# Nanobody substitutions against a YlxR domain

The target is a YlxR domain-containing protein from Chloroflexota.

Target sequence: MKHTRPKHVPERTCIGCREIRPKRELIRIVRTESGGVEIDQTGKRSGRGAYLCKAKTCWEAGLKKEHLDRALRMKIAAEDRRRMAQYGETLPG

Starting nanobody, numbered sequentially rather than by an antibody scheme: EVQLVESGGGLVQPGRSLTLSCAASGFTFDDYIVGWYRQAPGKQRELVAAIIFDDIKYADSVKGRFTISRDNAKNSIYLQMNSLRPEDTALYYCAAFPLSDGEAYWGQGTQVTVSS

Co-folded model of the target and the binder:
Amino acid sequence: MKHTRPKHVPERTCIGCREIRPKRELIRIVRTESGGVEIDQTGKRSGRGAYLCKAKTCWEAGLKKEHLDRALRMKIAAEDRRRMAQYGETLPG
Amino acid sequence: EVQLVESGGGLVQPGRSLTLSCAASGFTFDDYIVGWYRQAPGKQRELVAAIIFDDIKYADSVKGRFTISRDNAKNSIYLQMNSLRPEDTALYYCAAFPLSDGEAYWGQGTQVTVSS
């Protein structure tokens, strides 16, 4: 007998901790058309995006070893890297 | 059109070992976060072990007992589970997540039951 699935919630994996979470619990970081990096608060910005938890430790991990750069397939400029690190410092944990 | 096929689950006594295997087709691991996740009855799926690039993370509950490995030539990942406990009882999934946007690919799951 085919069982009806519960409400489908889009899931993503945090590139820092590798935990699966509903998309809404993660922060999307997007490569912009101008070649920069921005935090995508609506989830609707065009461009290649990667996800991190709303946690300081995940941002520290995701910014190390060029993990975010590799996920976005870009070299993140120093100014953008500083902004991402500063944002991560505002998060719990 | 990724396919992930798990094998190696079963019923075992506490303290014993199992090796889970996951063969992948339709992708290369270097574009994905790949690993093992498990779901016990009435609980949410949780990370067991996952690889991003060459970096491995384990759940605290399995560190020292479980080892994930990857064989790129066979396009496979493995989970060696030692010193199994009843609380490891779960449906174990192999999964591949894109490094960026996109949905995960999941295997069907392989049941591991640890009971006397």

All structures and binding effects described here are computed predictions, not laboratory measurements.

## D55Q and K57F

Q: In the starting binder, the first baseline, CDR2 residue D55 forms salt bridges with target R18 and K65, while K57 rests against target C17 and R18. What do D55Q and K57F do together?

A: Predicted binding is sharply reduced, and no reliable complex emerges. Removing an acid beside two basic residues is a plausible cause, but this mutant cannot separate the substitutions.

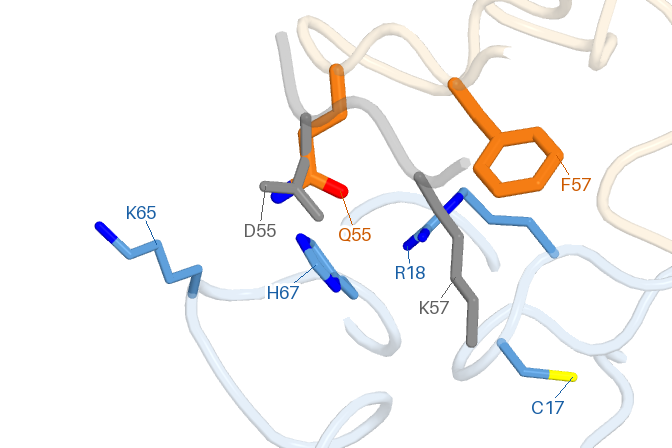
D55Q and K57F near target C17, R18, K65 and H67, with old side chains gray, new ones orange and target residues blue. Only one of the repeated predictions is pictured each time, with dashes for its possible hydrogen bonds; only those that persist from model to model count as bonds in the text.

## D101L

Q: Binder D101, in CDR3, pairs with target R28 and hydrogen-bonds to target Y51 and the G49 backbone. How does D101L fare?

A: It ranks far worse, with no dependable binding geometry. Leucine has a similar shape but no charge or side-chain hydrogen bonds, so this polar site probably needs the carboxylate.

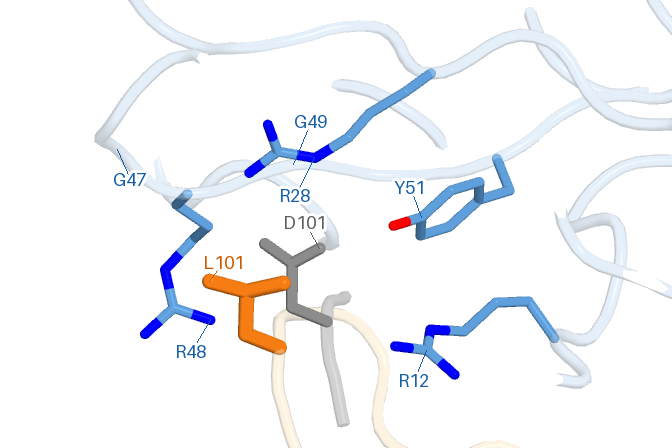
D101L near target R28, G49 and Y51.

## K57P and S100N

Q: Binder K57 touches target C17 and R18, and S100 in CDR3 hydrogen-bonds to target R48. What follows from K57P with S100N?

A: The predicted effect is strongly negative, and the binder cannot be placed with confidence. Proline may distort CDR2, or asparagine may fit poorly beside target R48.

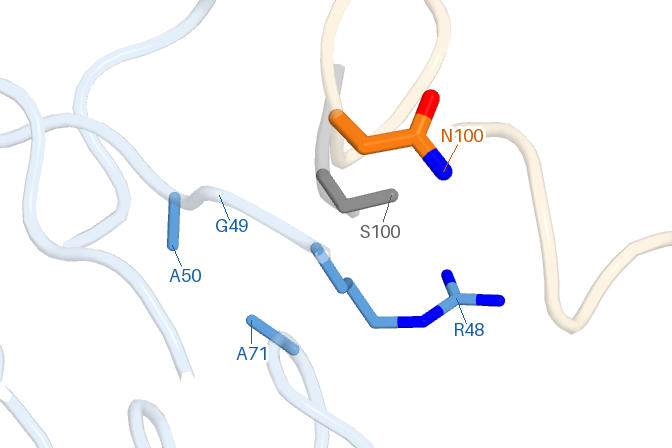
S100N near target R48, G49, A50 and A71.

## S100F

Q: Binder S100 lies against target R48 as well as hydrogen-bonding to it. What happens with S100F?

A: The modelled interaction gets weaker. The ring still touches R48, but the hydrogen bond is gone. Elsewhere, binder D31 gains a salt bridge to target R48, while binder D55 loses its backbone hydrogen bond with target R18. A small hydroxyl side chain seems to suit position 100 better.

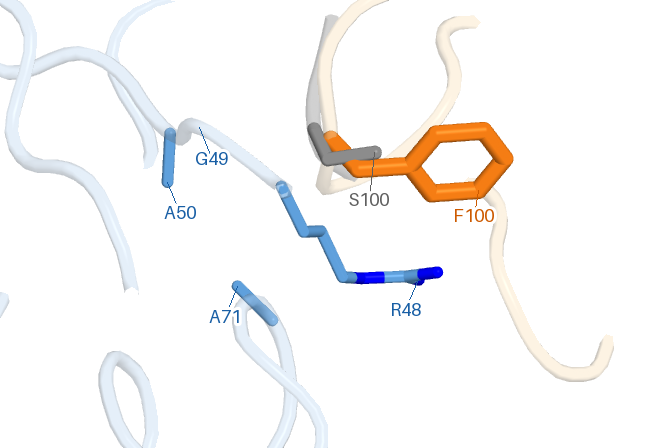
S100F near target R48, G49, A50 and A71.

## F53L

Q: In CDR2, binder F53 leans on H67 and R70 of a target helix. What is the effect of F53L?

A: Predicted binding is improved, and this mutant becomes the baseline. Leucine keeps the R70 contact, binder D31 gains a salt bridge to R70, and binder A50 gains a backbone hydrogen bond with target R18. The smaller side chain may let neighboring residues settle more favorably.

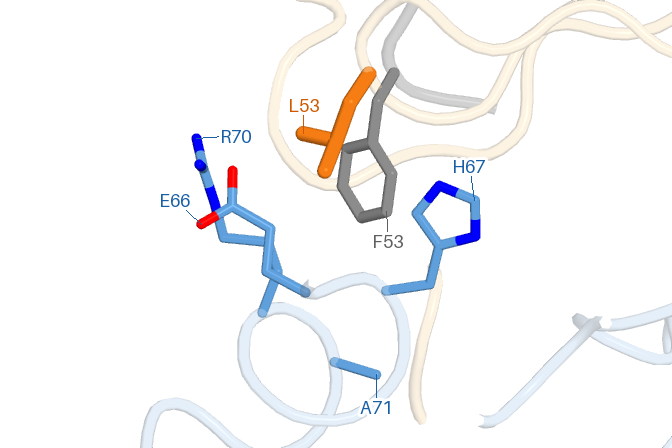
F53L near target E66, H67, R70 and A71.

## F97Q

Q: Binder F97, in CDR3, covers target strand residues T13 and I20. How does F97Q compare with the F53L baseline?

A: Predicted binding is essentially unchanged, so F97 stays. Glutamine leaves I20 but touches target R12 and hydrogen-bonds to T13. The polar contact may offset the lost hydrophobic packing.

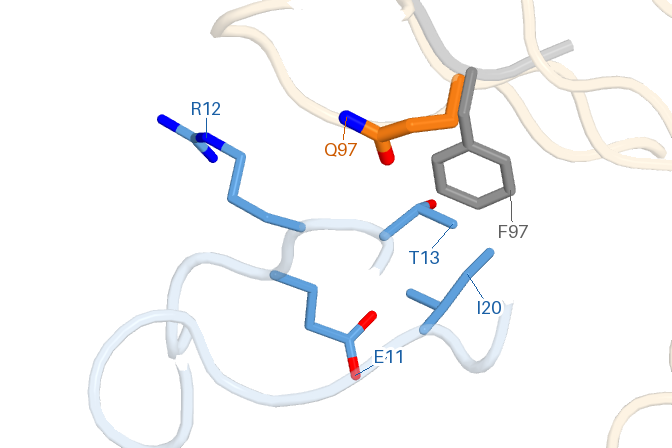
F97Q near target E11, R12, T13 and I20.

## D55S

Q: Binder D55 pairs with target R18 and K65 and touches target H67. What does D55S do?

A: The mutant ranks worse. Serine keeps the backbone hydrogen bond with R18 and also bonds to it through the side chain, but the salt bridges and H67 contact vanish. A neutral hydroxyl appears to be only a partial replacement for the charge.

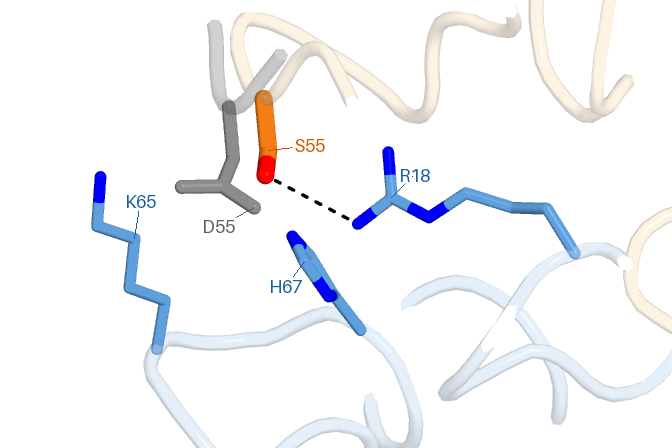
D55S near target R18, K65 and H67.

## D55Q

Q: D55Q alone puts an amide where the binder's aspartate meets target R18, K65 and H67. What is the result?

A: The modelled interaction gets much weaker, leaving no trustworthy arrangement to inspect. Glutamine is uncharged like serine, and its length may also prevent serine's close fit to R18. D55Q could therefore account for the earlier result with K57F, although that used a different baseline.

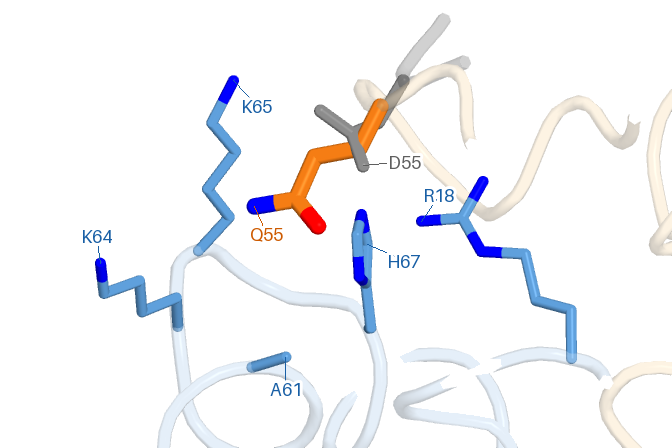
D55Q, superimposed on the baseline pose, near target R18, K65 and H67.

## K57I and F97Q

Q: Binder K57 contacts target C17 and R18, while binder F97 contacts target T13 and I20. How does K57I with F97Q rank?

A: It ranks worse. Q97 again hydrogen-bonds to T13, while I57 touches R18 but not C17. Since F97Q alone is about neutral on this baseline, K57I is the likely cost, perhaps because a branched side chain lacks lysine's reach.

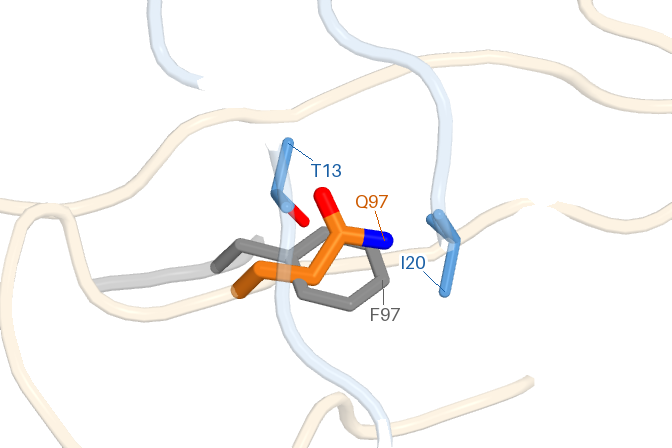
F97Q near target T13 and I20.

## L99T

Q: Binder L99, in CDR3, sits against target helix residues R70 and A71. What does L99T change?

A: Predicted binding is greatly reduced. Threonine touches A71 but not R70, and binder I52 loses contact with target H67. The shorter, more polar side chain probably supports the helix contact less well.

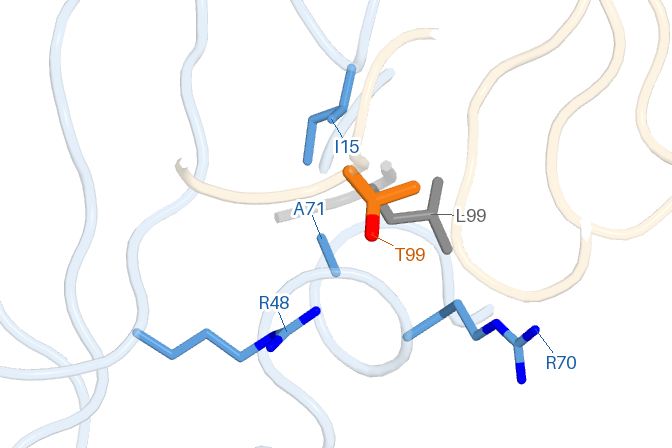
L99T near target I15, R48, R70 and A71.

## I51D and L53R

Q: In CDR2, binder I51 only grazes target R18, and L53 rests on target R70. What comes of I51D with L53R?

A: The predicted effect is roughly neutral, and neither substitution is kept. D51 remains peripheral, while R53 still lies against R70 despite their like charges. Both positions seem tolerant, though opposing effects could be cancelling.

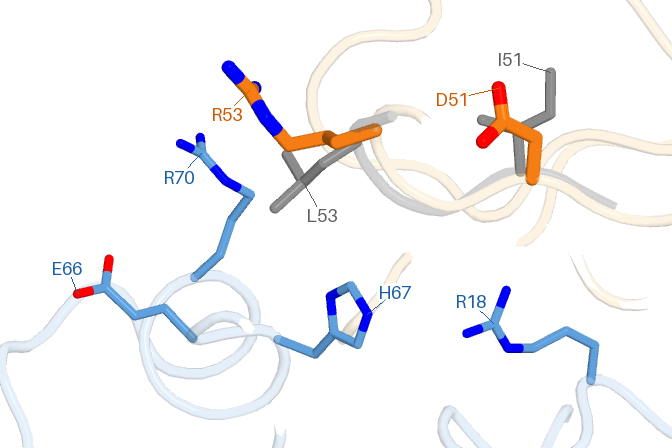
L53R and I51D near target R18, E66, H67 and R70.

## I52N

Q: Binder I52, in CDR2, nestles among target I15, R18 and H67. How does I52N fare?

A: The mutant ranks far worse and yields no convincing complex. Asparagine is close in size but polar, so it probably cannot replace the nonpolar packing against I15 and its neighbors.

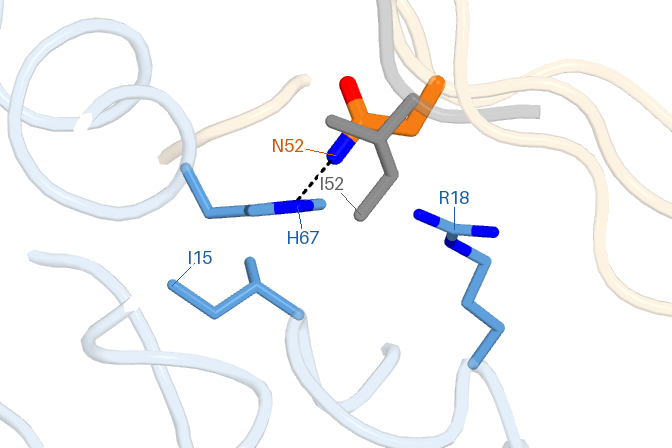
I52N near target I15, R18 and H67.

## D55Y and D101W

Q: Binder D55 pairs with target R18 and K65, and binder D101 with target R28. What happens with D55Y and D101W?

A: Predicted binding falls steeply, and the binder's placement becomes uncertain. Neither substitution is isolated, but losing both acids and adding bulk is a likely explanation, consistent with the single mutants at these positions.

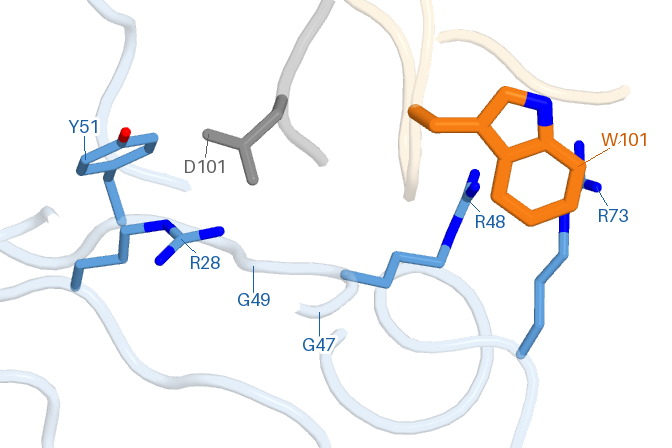
D101W, superimposed on the baseline pose, near target R28, G49 and Y51.

## L99K

Q: Binder L99 contacts target R70 and A71. What is the effect of L99K?

A: The predicted effect is strongly negative, with no reliable bound structure. Lysine has ample length, but it probably brings an unfavorable positive charge into a packing site beside R70.

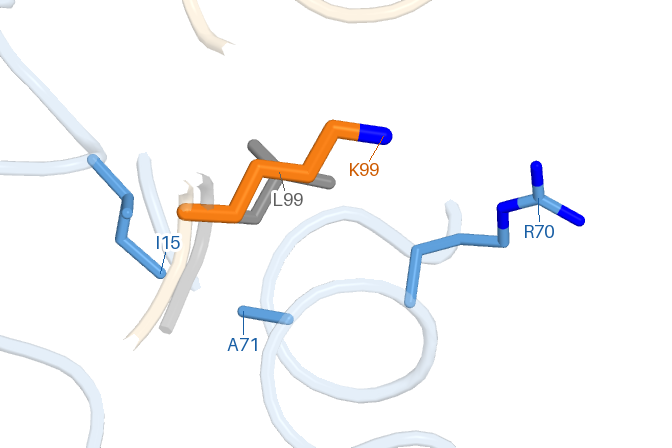
L99K near target I15, R70 and A71.

## I52A and D101E

Q: Binder I52 touches target I15, R18 and H67, while binder D101 engages target R28, G49 and Y51. What do I52A and D101E do?

A: The modelled interaction gets much weaker. Glutamate retains the R28 salt bridge and Y51 hydrogen bond, though only the backbone-to-backbone bond to G49 survives. Alanine leaves I15 and scarcely reaches R18 or H67. Lost packing at 52 is a likely contributor, but the longer acid may also cost something.

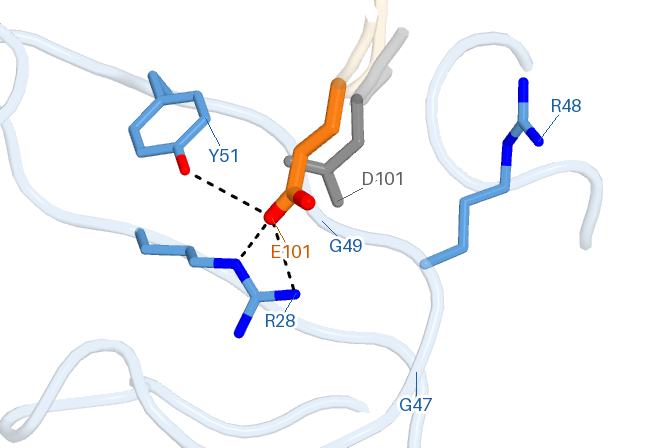
D101E near target R28, G49 and Y51.

## I52H and L99S

Q: Binder I52 meets target I15, R18 and H67, and binder L99 meets target R70 and A71. How does I52H with L99S fare?

A: Predicted binding is reduced. Histidine hydrogen-bonds to H67 but gives up I15 and R18, and serine touches only A71. The drop is milder than with L99T alone. The new hydrogen bond may compensate, but the contacts do not settle this.

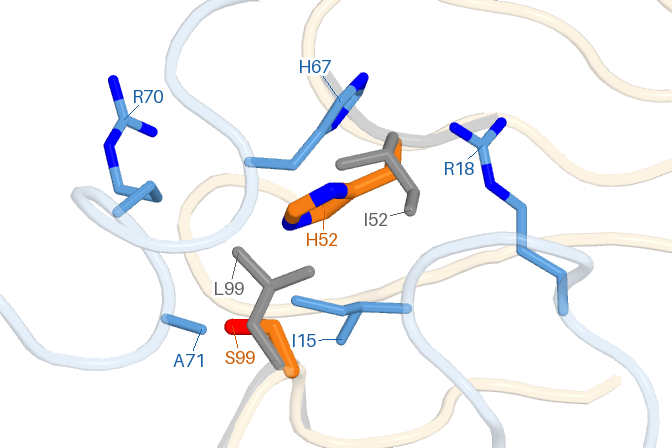
L99S and I52H near target I15, R18, H67, R70 and A71.

## I52L and F97M

Q: Binder I52 lies among target I15, R18 and H67, and binder F97 over target T13 and I20. What results from I52L with F97M?

A: The modelled interaction gets stronger, and both substitutions enter the baseline. Each new side chain keeps its predecessor's partners. Binder R45 gains a salt bridge to target E11 and binder D101 packs against target Y51, while binder D55 loses its bridge to target K65. Reshaped hydrophobic side chains may fit more comfortably, but neither substitution can be credited alone.

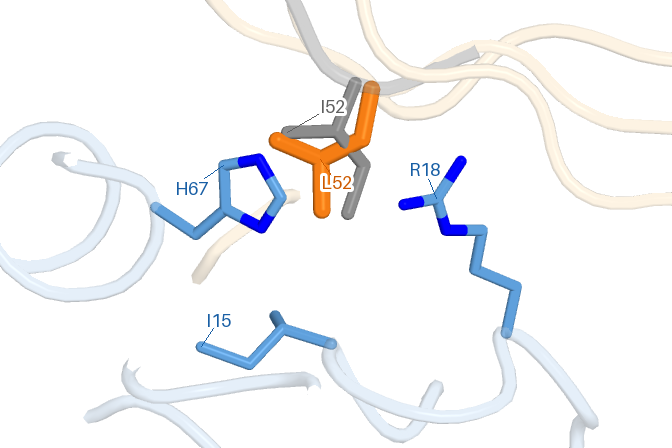
I52L near target I15, R18 and H67.

## I52L, F53L and F97M together

The best design carries these three substitutions and ranks far better than the start, with a confidently predicted interface.

Final sequence: EVQLVESGGGLVQPGRSLTLSCAASGFTFDDYIVGWYRQAPGKQRELVAAILLDDIKYADSVKGRFTISRDNAKNSIYLQMNSLRPEDTALYYCAAMPLSDGEAYWGQGTQVTVSS

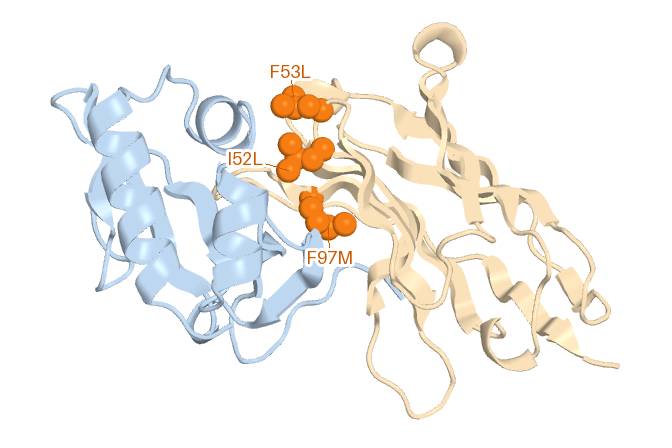
The final complex, with the target pale blue, the binder pale orange and the side chains from I52L, F53L and F97M as orange spheres.

## What this target wants

The predictions favor two binder aspartates facing basic target residues: D55 at R18, and D101 at R28, where it also hydrogen-bonds to G49 and Y51. The bridge to target K65 appears dispensable.

They also favor medium-sized hydrophobic side chains. Leucine or isoleucine at binder 52 fits among target I15, R18 and H67, and leucines at binder 53 and 99 lie along the target helix around R70. Binder 97 is more permissive, accepting methionine, phenylalanine or glutamine over target T13. Binder K57 and S100 are best retained beside target C17 and R48, respectively.

In the binder, the predictions argue against neutralizing either aspartate, putting small or polar residues at 52, shortening L99 or making it positive, and placing a bulky ring at 100.